The target was the uncharacterized protein YOR238W from Saccharomyces cerevisiae.

Target sequence: MDEKVELILVPCHSIWKSSSHPSDNSVNLGQLPEYWHLAPFQYEGNDHLAFIKHGLTAIKLLLQRFDTATVIFSGSQTKKEAGAISEAQSYYFLFEKLIRYVMSNDNIDVPNFDNELRLLLKEVKNLLSSQNVNVDELFYGGSITTEEFSLDSFDNLIYSIYRFEEVNKKFPQKITIIGFAFKMPRFISCHAKAIDYPQSNITYIGIDPKPANYNQTQLSKYYDDLVQMEDKNALSLFSSDWYATKDRLLTKKRSRNPFNRTAPYAQNIFCKENGKRIEGIEDDEEYFETKIKCKMPWSSPRQ

Starting nanobody (VHH), numbered sequentially along the chain: QLQLVESGGGLVQAGGSLRLSCTASGSDYAMGWFRQGPGKEREFVAYISMSGDRTYYADSVKGRFTISRDNAKNTLYLQMNSLKSEDTAVYYCAAQAVYSMFDLDVWGKGTRVTVSS

Modelled complex:
Amino acid sequence: MDEKVELILVPCHSIWKSSSHPSDNSVNLGQLPEYWHLAPFQYEGNDHLAFIKHGLTAIKLLLQRFDTATVIFSGSQTKKEAGAISEAQSYYFLFEKLIRYVMSNDNIDVPNFDNELRLLLKEVKNLLSSQNVNVDELFYGGSITTEEFSLDSFDNLIYSIYRFEEVNKKFPQKITIIGFAFKMPRFISCHAKAIDYPQSNITYIGIDPKPANYNQTQLSKYYDDLVQMEDKNALSLFSSDWYATKDRLLTKKRSRNPFNRTAPYAQNIFCKENGKRIEGIEDDEEYFETKIKCKMPWSSPRQ
Amino acid sequence: QLQLVESGGGLVQAGGSLRLSCTASGSDYAMGWFRQGPGKEREFVAYISMSGDRTYYADSVKGRFTISRDNAKNTLYLQMNSLKSEDTAVYYCAAQAVYSMFDLDVWGKGTRVTVSS
Repeated sequence: MDEKVELILVPCHSIWKSSSHPSDNSVNLGQLPEYWHLAPFQYEGNDHLAFIKHGLTAIKLLLQRFDTATVIFSGSQTKKEAGAISEAQSYYFLFEKLIRYVMSNDNIDVPNFDNELRLLLKEVKNLLSSQNVNVDELFYGGSITTEEFSLDSFDNLIYSIYRFEEVNKKFPQKITIIGFAFKMPRFISCHAKAIDYPQSNITYIGIDPKPANYNQTQLSKYYDDLVQMEDKNALSLFSSDWYATKDRLLTKKRSRNPFNRTAPYAQNIFCKENGKRIEGIEDDEEYFETKIKCKMPWSSPRQ
Repeated sequence: QLQLVESGGGLVQAGGSLRLSCTASGSDYAMGWFRQGPGKEREFVAYISMSGDRTYYADSVKGRFTISRDNAKNTLYLQMNSLKSEDTAVYYCAAQAVYSMFDLDVWGKGTRVTVSS
């Protein structure tokens, strides 16, 4: 019996439109921005290709660590126009479709995939073939699952830890997060520390968006804006609101929950017994020192 | 709190030009245009960064449409040239707080563009 010890976490960023069909008889594998519910700025960065790179990287790592890892896609029903489908479930459907596509086709040169994505897809196909992977076992056997209640990046981490325990009956000893490189500081320097997760046991693999046809000056401005946007609108806010229970972060969290989802993770200390989130933590450092530090199932022992 | 009001729609013959405007009640937003044709899903048209120094266009409108903004007037523009019948749609102005990275979208009511053959 395999013992699962590693959480491979993919925070989700959009919802794939599985029902979108091209008029030219091509297959919807998420390769066009029209196949996703994108915000305007996500068109500039070809963010949808990065979403696919994140999920394929997670599956690649799972294939190399199959006995010990579980992949979790994390994200809730965040888009009213998409209906009652979560970001996480849409990723699960897309990656199952994509993996079955590469196993059924000799030519896997997907139109509109960039070069990095094409190479990554080829690597994944080679691993699937060399290991004689049963795709039904990969997707339905418990190695890949979803966390569908997260409304922000703090939730992505803490809810996926509890989801991992729900499916594997133990907390993860190691976490690998796969997401945007510019978001790494908020996950590692804010979220992981705020929940007392050991820094030596968490790794971040970053893959940023890549605008097409930009010269070096345009690329520099684009990535500078990403870093400034991340600093002003996320990193600095989480630095003063560790648990997303105050004003701006709480308002944003609430706006991403048009379908009124409530997380079912009974052991989660950031939810009250009635399932509602804890709000209005006034002194985050005192809360950490009294409720969290050395007290989480994953905390390192202190002397 | 942010309000967006589109104007400039109308009837135009194929090959003609039209300029859409969108007035915002504030200025600290990245902005874009979407459109929805009869019986179709809403589709992306163009995006402009908050400062106005970066623009992005859907392939179907590249070379024909130009997005611009005047931050002093809190106004977004879409210059549409060489119009085709398939450009017939209701055009929506949209704003998003680029710095938030959250999906808080504000949409206008739309302005109708009809391109006759």

All structures and outcomes here were computed, and none was measured at the bench.

Round 1 tried Gln96Tyr + Met101Ile in the binder. Gln96 lay against target Phe41, while Met101 only grazed target Lys183. The calculation rated the variant about level with the start, which remained the reference. In a shifted pose, Tyr96 covered target Ala39, Pro40 and Phe41, and Ile101 met target Asp152, Ser153, Arg186 and Phe238. Packing lost elsewhere may have offset these gains.

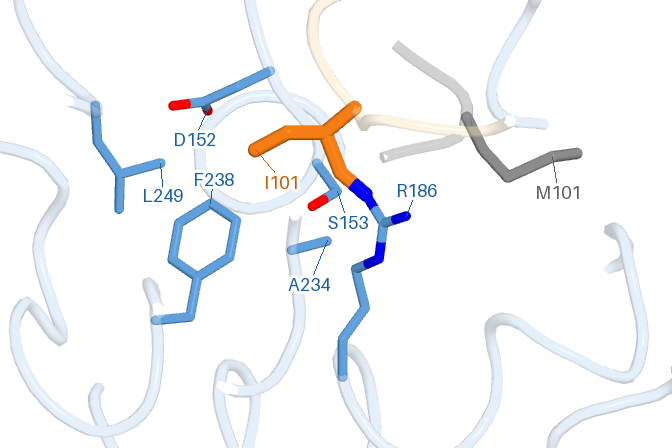
Met101Ile near target Asp152, Ser153, Arg186 and Phe238, with the old side chain overlaid in gray, the new one in orange and target residues in blue. These views use one predicted model apiece and draw its polar contacts as dashes; only those that persist from model to model count as bonds in the text.

Round 2 changed the same neighbor of target Phe41 on its own, with Gln96Leu. This variant was predicted to bind worse. It could not be placed reliably on the target, so no contacts were available to explain why.

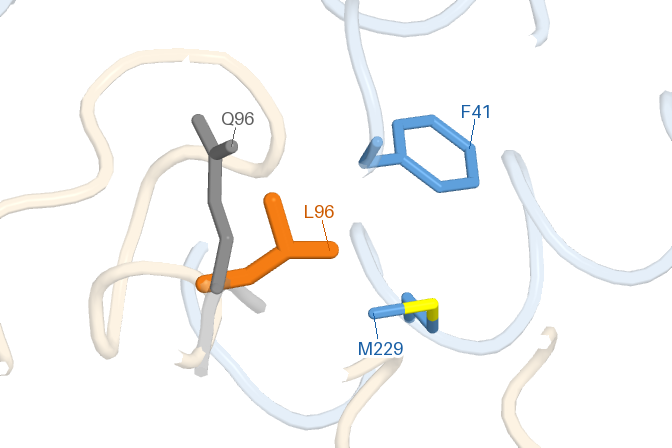
Gln96Leu beside target Phe41 and Met229.

Round 3 combined Gln96Ala + Phe102Thr, replacing side chains that touched target Phe41 and Lys252, respectively. The modelled interface improved, and the variant became the reference. Ala96 still touched Phe41, while Thr102 merely brushed target His13 and Glu87. The pose moved, bringing binder Val98 onto Phe41 and giving binder Tyr99 a backbone hydrogen bond to target Arg186. Smaller side chains may have let the loop settle differently, though neither substitution could be credited alone.

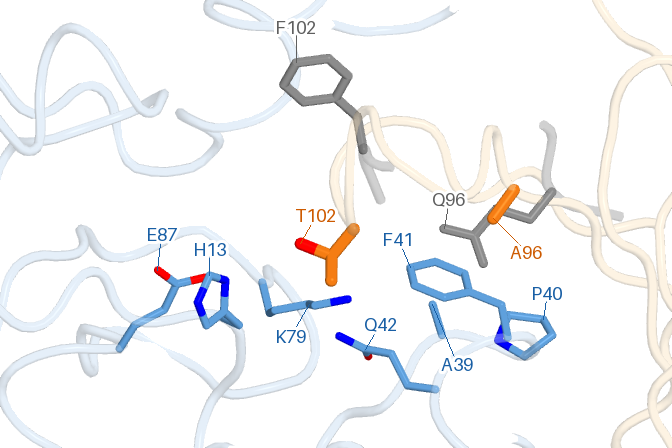
Gln96Ala + Phe102Thr with target His13, Pro40, Phe41 and Glu87.

In round 4, Met50Val shortened a side chain resting on target Met229. The score was essentially unchanged, and methionine stayed. Valine hardly reached Met229, but new contacts elsewhere, including a salt bridge from binder Arg42 to target Glu81, perhaps compensated.

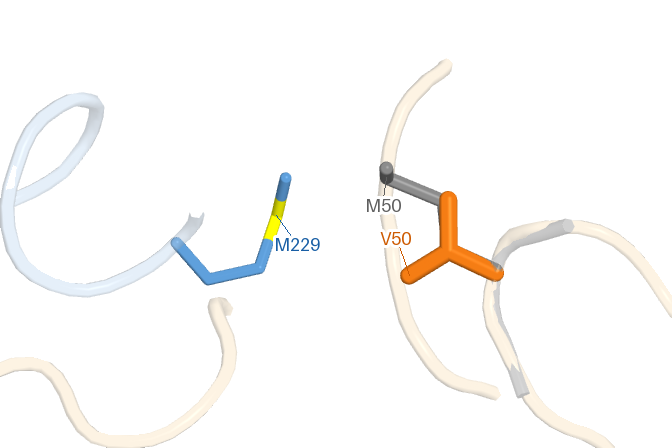
Met50Val next to target Met229.

Round 5 tested Arg54Gln + Thr102Phe. Arg54 formed salt bridges with target Glu44 and Asp225 and leaned on target Tyr214 and Tyr222, whereas Thr102 made only its glancing contacts. The pair was strongly disfavored by the calculation, and no trustworthy pose emerged. Removing a positive charge from between two carboxylates was a plausible cause, although the returning phenylalanine may have contributed.

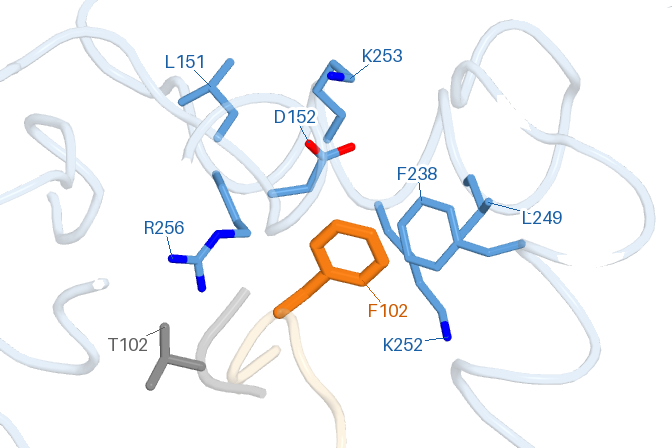
Thr102Phe with target Asp152, Phe238, Lys252 and Arg256.

Round 6 introduced Met50Trp + Thr102Lys, at the contact with target Met229 and the position skirting target His13 and Glu87. It was expected neither to help nor to hurt, and the reference stood. Trp50 kept the Met229 contact. Lys102 formed a salt bridge with Glu87 and hydrogen bonds to target Asn156 and the backbone of target Cys12 and Ser74. The cost of desolvating lysine, or contacts lost at target Glu44 and Lys79, may have cancelled the benefit.

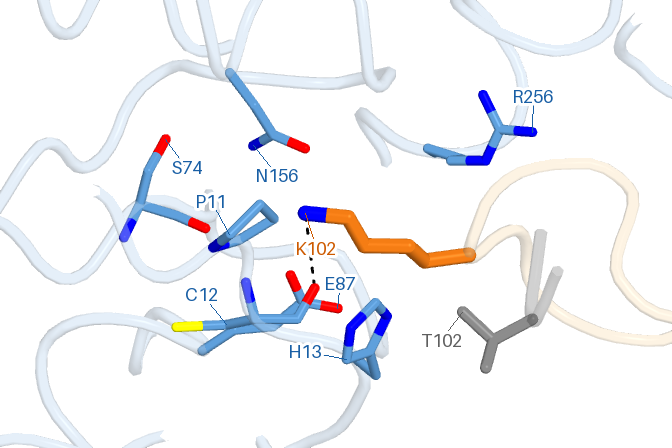
Thr102Lys among target Cys12, His13, Ser74, Glu87 and Asn156.

Round 7 tried Met50Trp + Met101Asp, replacing methionines that lay on target Met229 and Phe41, respectively. The variant was superior by the score, and both substitutions were carried forward. Trp50 spread across target Asp225, Gln228 and Met229. Asp101 formed a salt bridge with target Lys183, which also gained a hydrogen bond with the backbone of binder Ser100. Since tryptophan had brought no net gain in round 6, the new charge pair was an attractive explanation, but it was not tested alone.

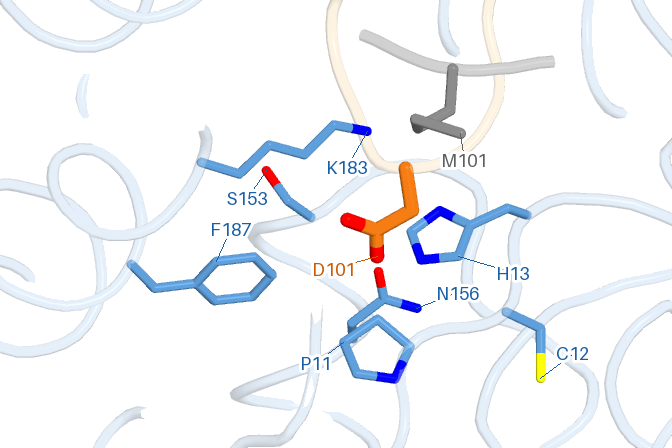
Met101Asp with target His13, Ser153, Asn156 and Lys183.

Round 8 made Arg54Lys + Asp101Met. Arg54 bridged target Glu44 and Asp225 and lay against target Tyr222, and Asp101 paired with target Lys183. The modelled interface deteriorated sharply. Lys54 kept both salt bridges but lacked arginine's packing, Met101 made almost no contact, and the shifted pose separated binder Ala96 from target Phe41. Losing the carboxylate, the flat guanidinium group or both could have been responsible.

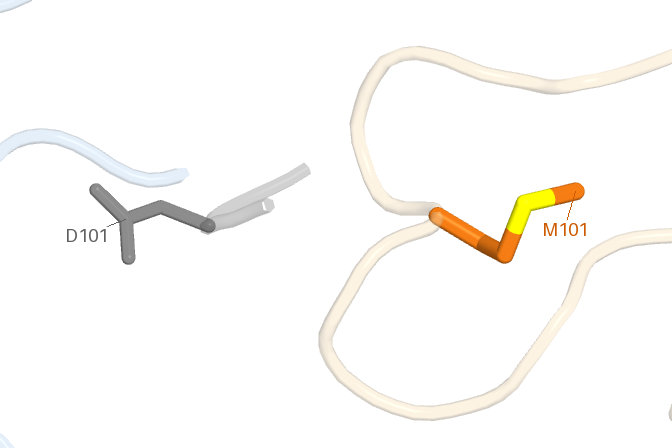
Asp101Met, with the old binder overlaid on the new pose and no target residue near enough to draw.

Round 9 examined Arg54Ile + Thr102Leu. Arg54 held the same two target carboxylates, and Thr102 in this reference hydrogen-bonded to the backbone of target His13. The pair was expected to hurt and was not kept. Ile54 packed against target Tyr214, Lys221 and Tyr222, and Leu102 against target Lys252 and Arg256. Hydrophobic contact apparently did not repay the loss of the salt bridges and hydrogen bonds.

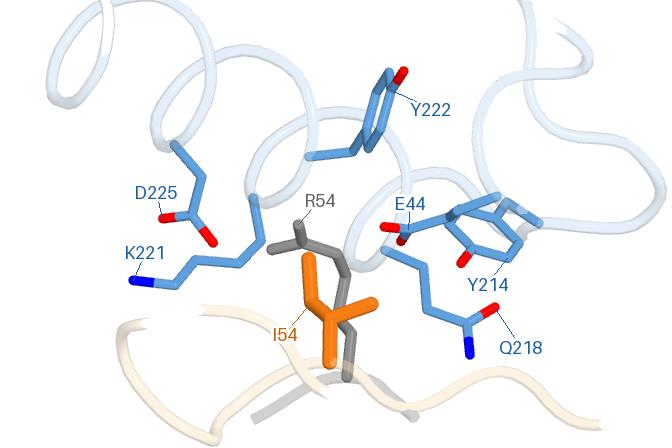
Arg54Ile among target Glu44, Tyr214, Lys221, Tyr222 and Asp225.

Round 10 enlarged two alanines with Ala96Phe + Ala97Gln. The first touched target Phe41, and the second had no consistent partner. The calculation showed no real preference, so both alanines stayed. In a shifted pose, Phe96 covered target Ala39, Pro40 and Phe41, while Gln97 met target Asn233 and hydrogen-bonded to target Lys252. As in round 1, a variant with an aromatic ring at binder position 96 added contacts without a net gain.

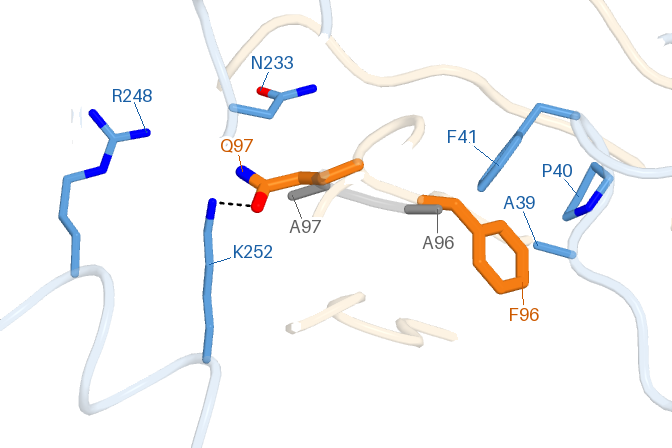
Ala96Phe + Ala97Gln with target Pro40, Phe41, Asn233 and Lys252.

Round 11 tried Ala97Glu + Val98Pro. Ala97 lacked a steady partner, and Val98 only skimmed target Met229, Glu230, Asn233 and Lys252. The variant was predicted to bind better and became the reference. Glu97 lay against Asn233 and formed salt bridges with target Arg248 and Lys252. Pro98 contacted target Phe41 and Met229, with a backbone hydrogen bond to Asn233. The acid probably suited this basic patch, and proline may have stiffened the loop, but their contributions were not separated.

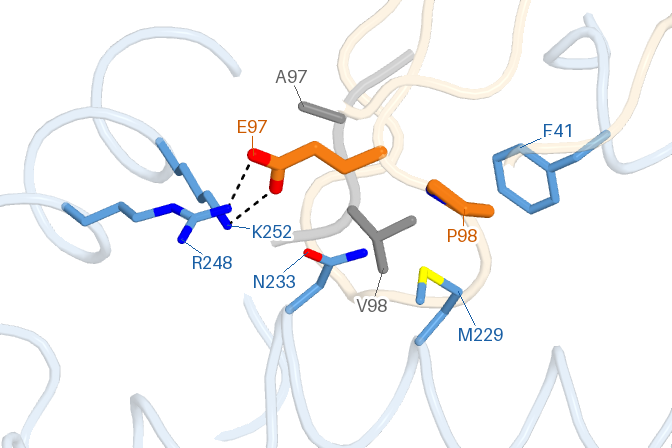
Ala97Glu + Val98Pro with target Phe41, Met229, Asn233, Arg248 and Lys252.

Round 12 tested Asp101His + Thr102Asp. By then Asp101 formed salt bridges with target Lys183 and Arg186 and hydrogen bonds with target Ser153, while Thr102 rested on target Lys252 and Arg256. The result was about equal by the score, leaving the reference in place. His101 hydrogen-bonded to target Gln42, Asp47 and Lys183 and packed among aromatic residues, and Asp102 took over the bridge to Arg186. Moving the acid along by one residue seemed to preserve part of its role.

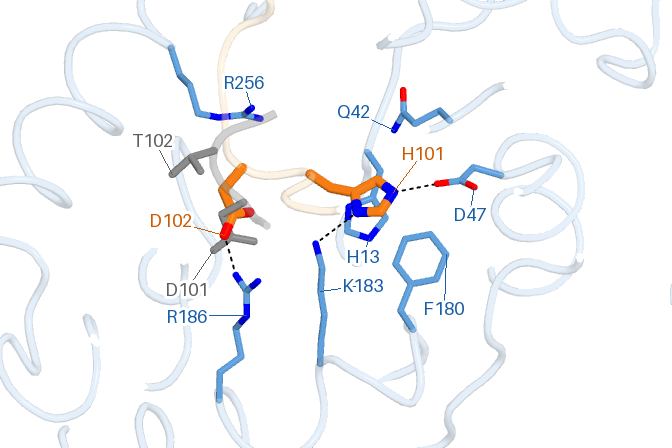
Asp101His + Thr102Asp with target Gln42, Asp47, Lys183, Arg186 and Arg256.

Round 13 introduced Gly32Ile + Glu97Gln. Gly32 scarcely touched target Pro40, and Glu97 paired with target Arg248 and Lys252. This variant was far inferior by the score. Ile32 reached Pro40, but Gln97 had no salt bridges, and in the altered pose binder Tyr47 left target Pro40 and Phe41. Both the missing charge and the added bulk were plausible causes.

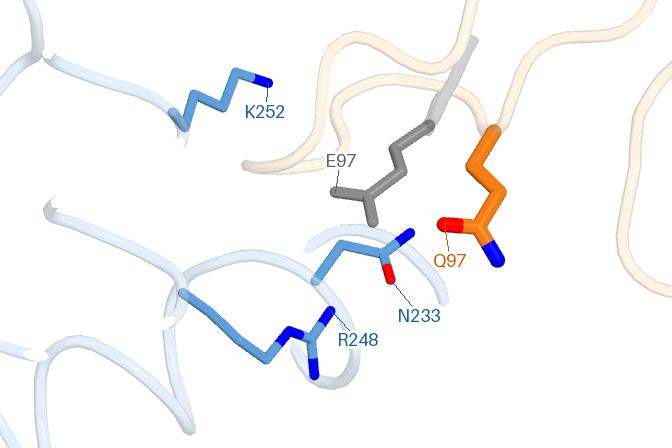
Glu97Gln near target Asn233, Arg248 and Lys252.

In round 14, Tyr99Ile replaced a ring nestled against target Phe41, Phe182 and Leu226. The calculation disfavored it, and tyrosine stayed. Ile99 kept Phe182 and Leu226 and added target Met229 and Glu230, but neither it nor binder Pro98 packed against Phe41 any longer. This suggested that aromatic packing there was worth more than the added aliphatic contacts.

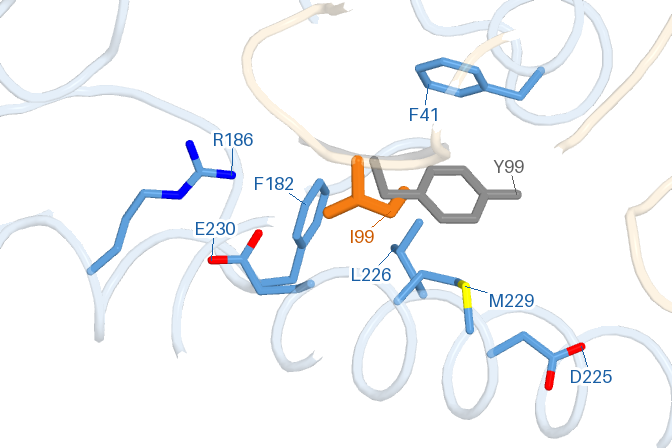
Tyr99Ile among target Phe41, Phe182, Leu226, Met229 and Glu230.

The best design overall was the reference from round 11, carrying Met50Trp + Gln96Ala + Ala97Glu + Val98Pro + Met101Asp + Phe102Thr. Its interface was modelled with confidence, and it was predicted to bind far better than the start.

Final sequence: QLQLVESGGGLVQAGGSLRLSCTASGSDYAMGWFRQGPGKEREFVAYISWSGDRTYYADSVKGRFTISRDNAKNTLYLQMNSLKSEDTAVYYCAAAEPYSDTDLDVWGKGTRVTVSS

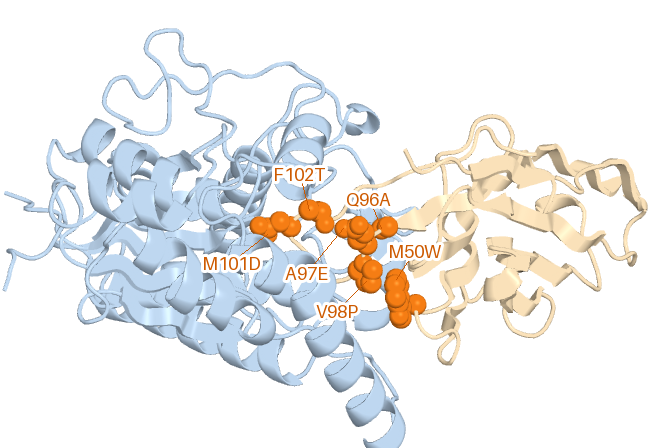
The whole final complex, with the target in pale blue, the binder in pale orange and side chains that differ from the start as orange spheres.

Taken together, the predictions favored a binder with matched charges around a hydrophobic center. On the binder, that meant Arg54 for target Glu44 and Asp225, Glu97 for target Arg248 and Lys252, and an acid at 101 or 102 for the basic patch around target Arg186. In the center, binder Tyr47, Ala96, Pro98 and Tyr99 surrounded target Phe41, with the aromatic ring at 99 supported by a single substitution. Binder Phe34, Phe44 and Tyr56 covered target Tyr43, although these, like Tyr47, were never varied. Binder position 50, facing target Met229, tolerated hydrophobic side chains of several sizes, and position 102 accepted polar ones of either charge.

The calculation disfavored binder Leu96 and Ile99 individually. It also disfavored pairs of substitutions that replaced Arg54, removed either loop acid without supplying another nearby, or put a bulky hydrophobic residue at binder position 32 or 102, though the blame within each pair remained uncertain. Extra contacts alone were often not enough, and the predictions favored keeping the charge pairs and the packing around target Phe41 intact together.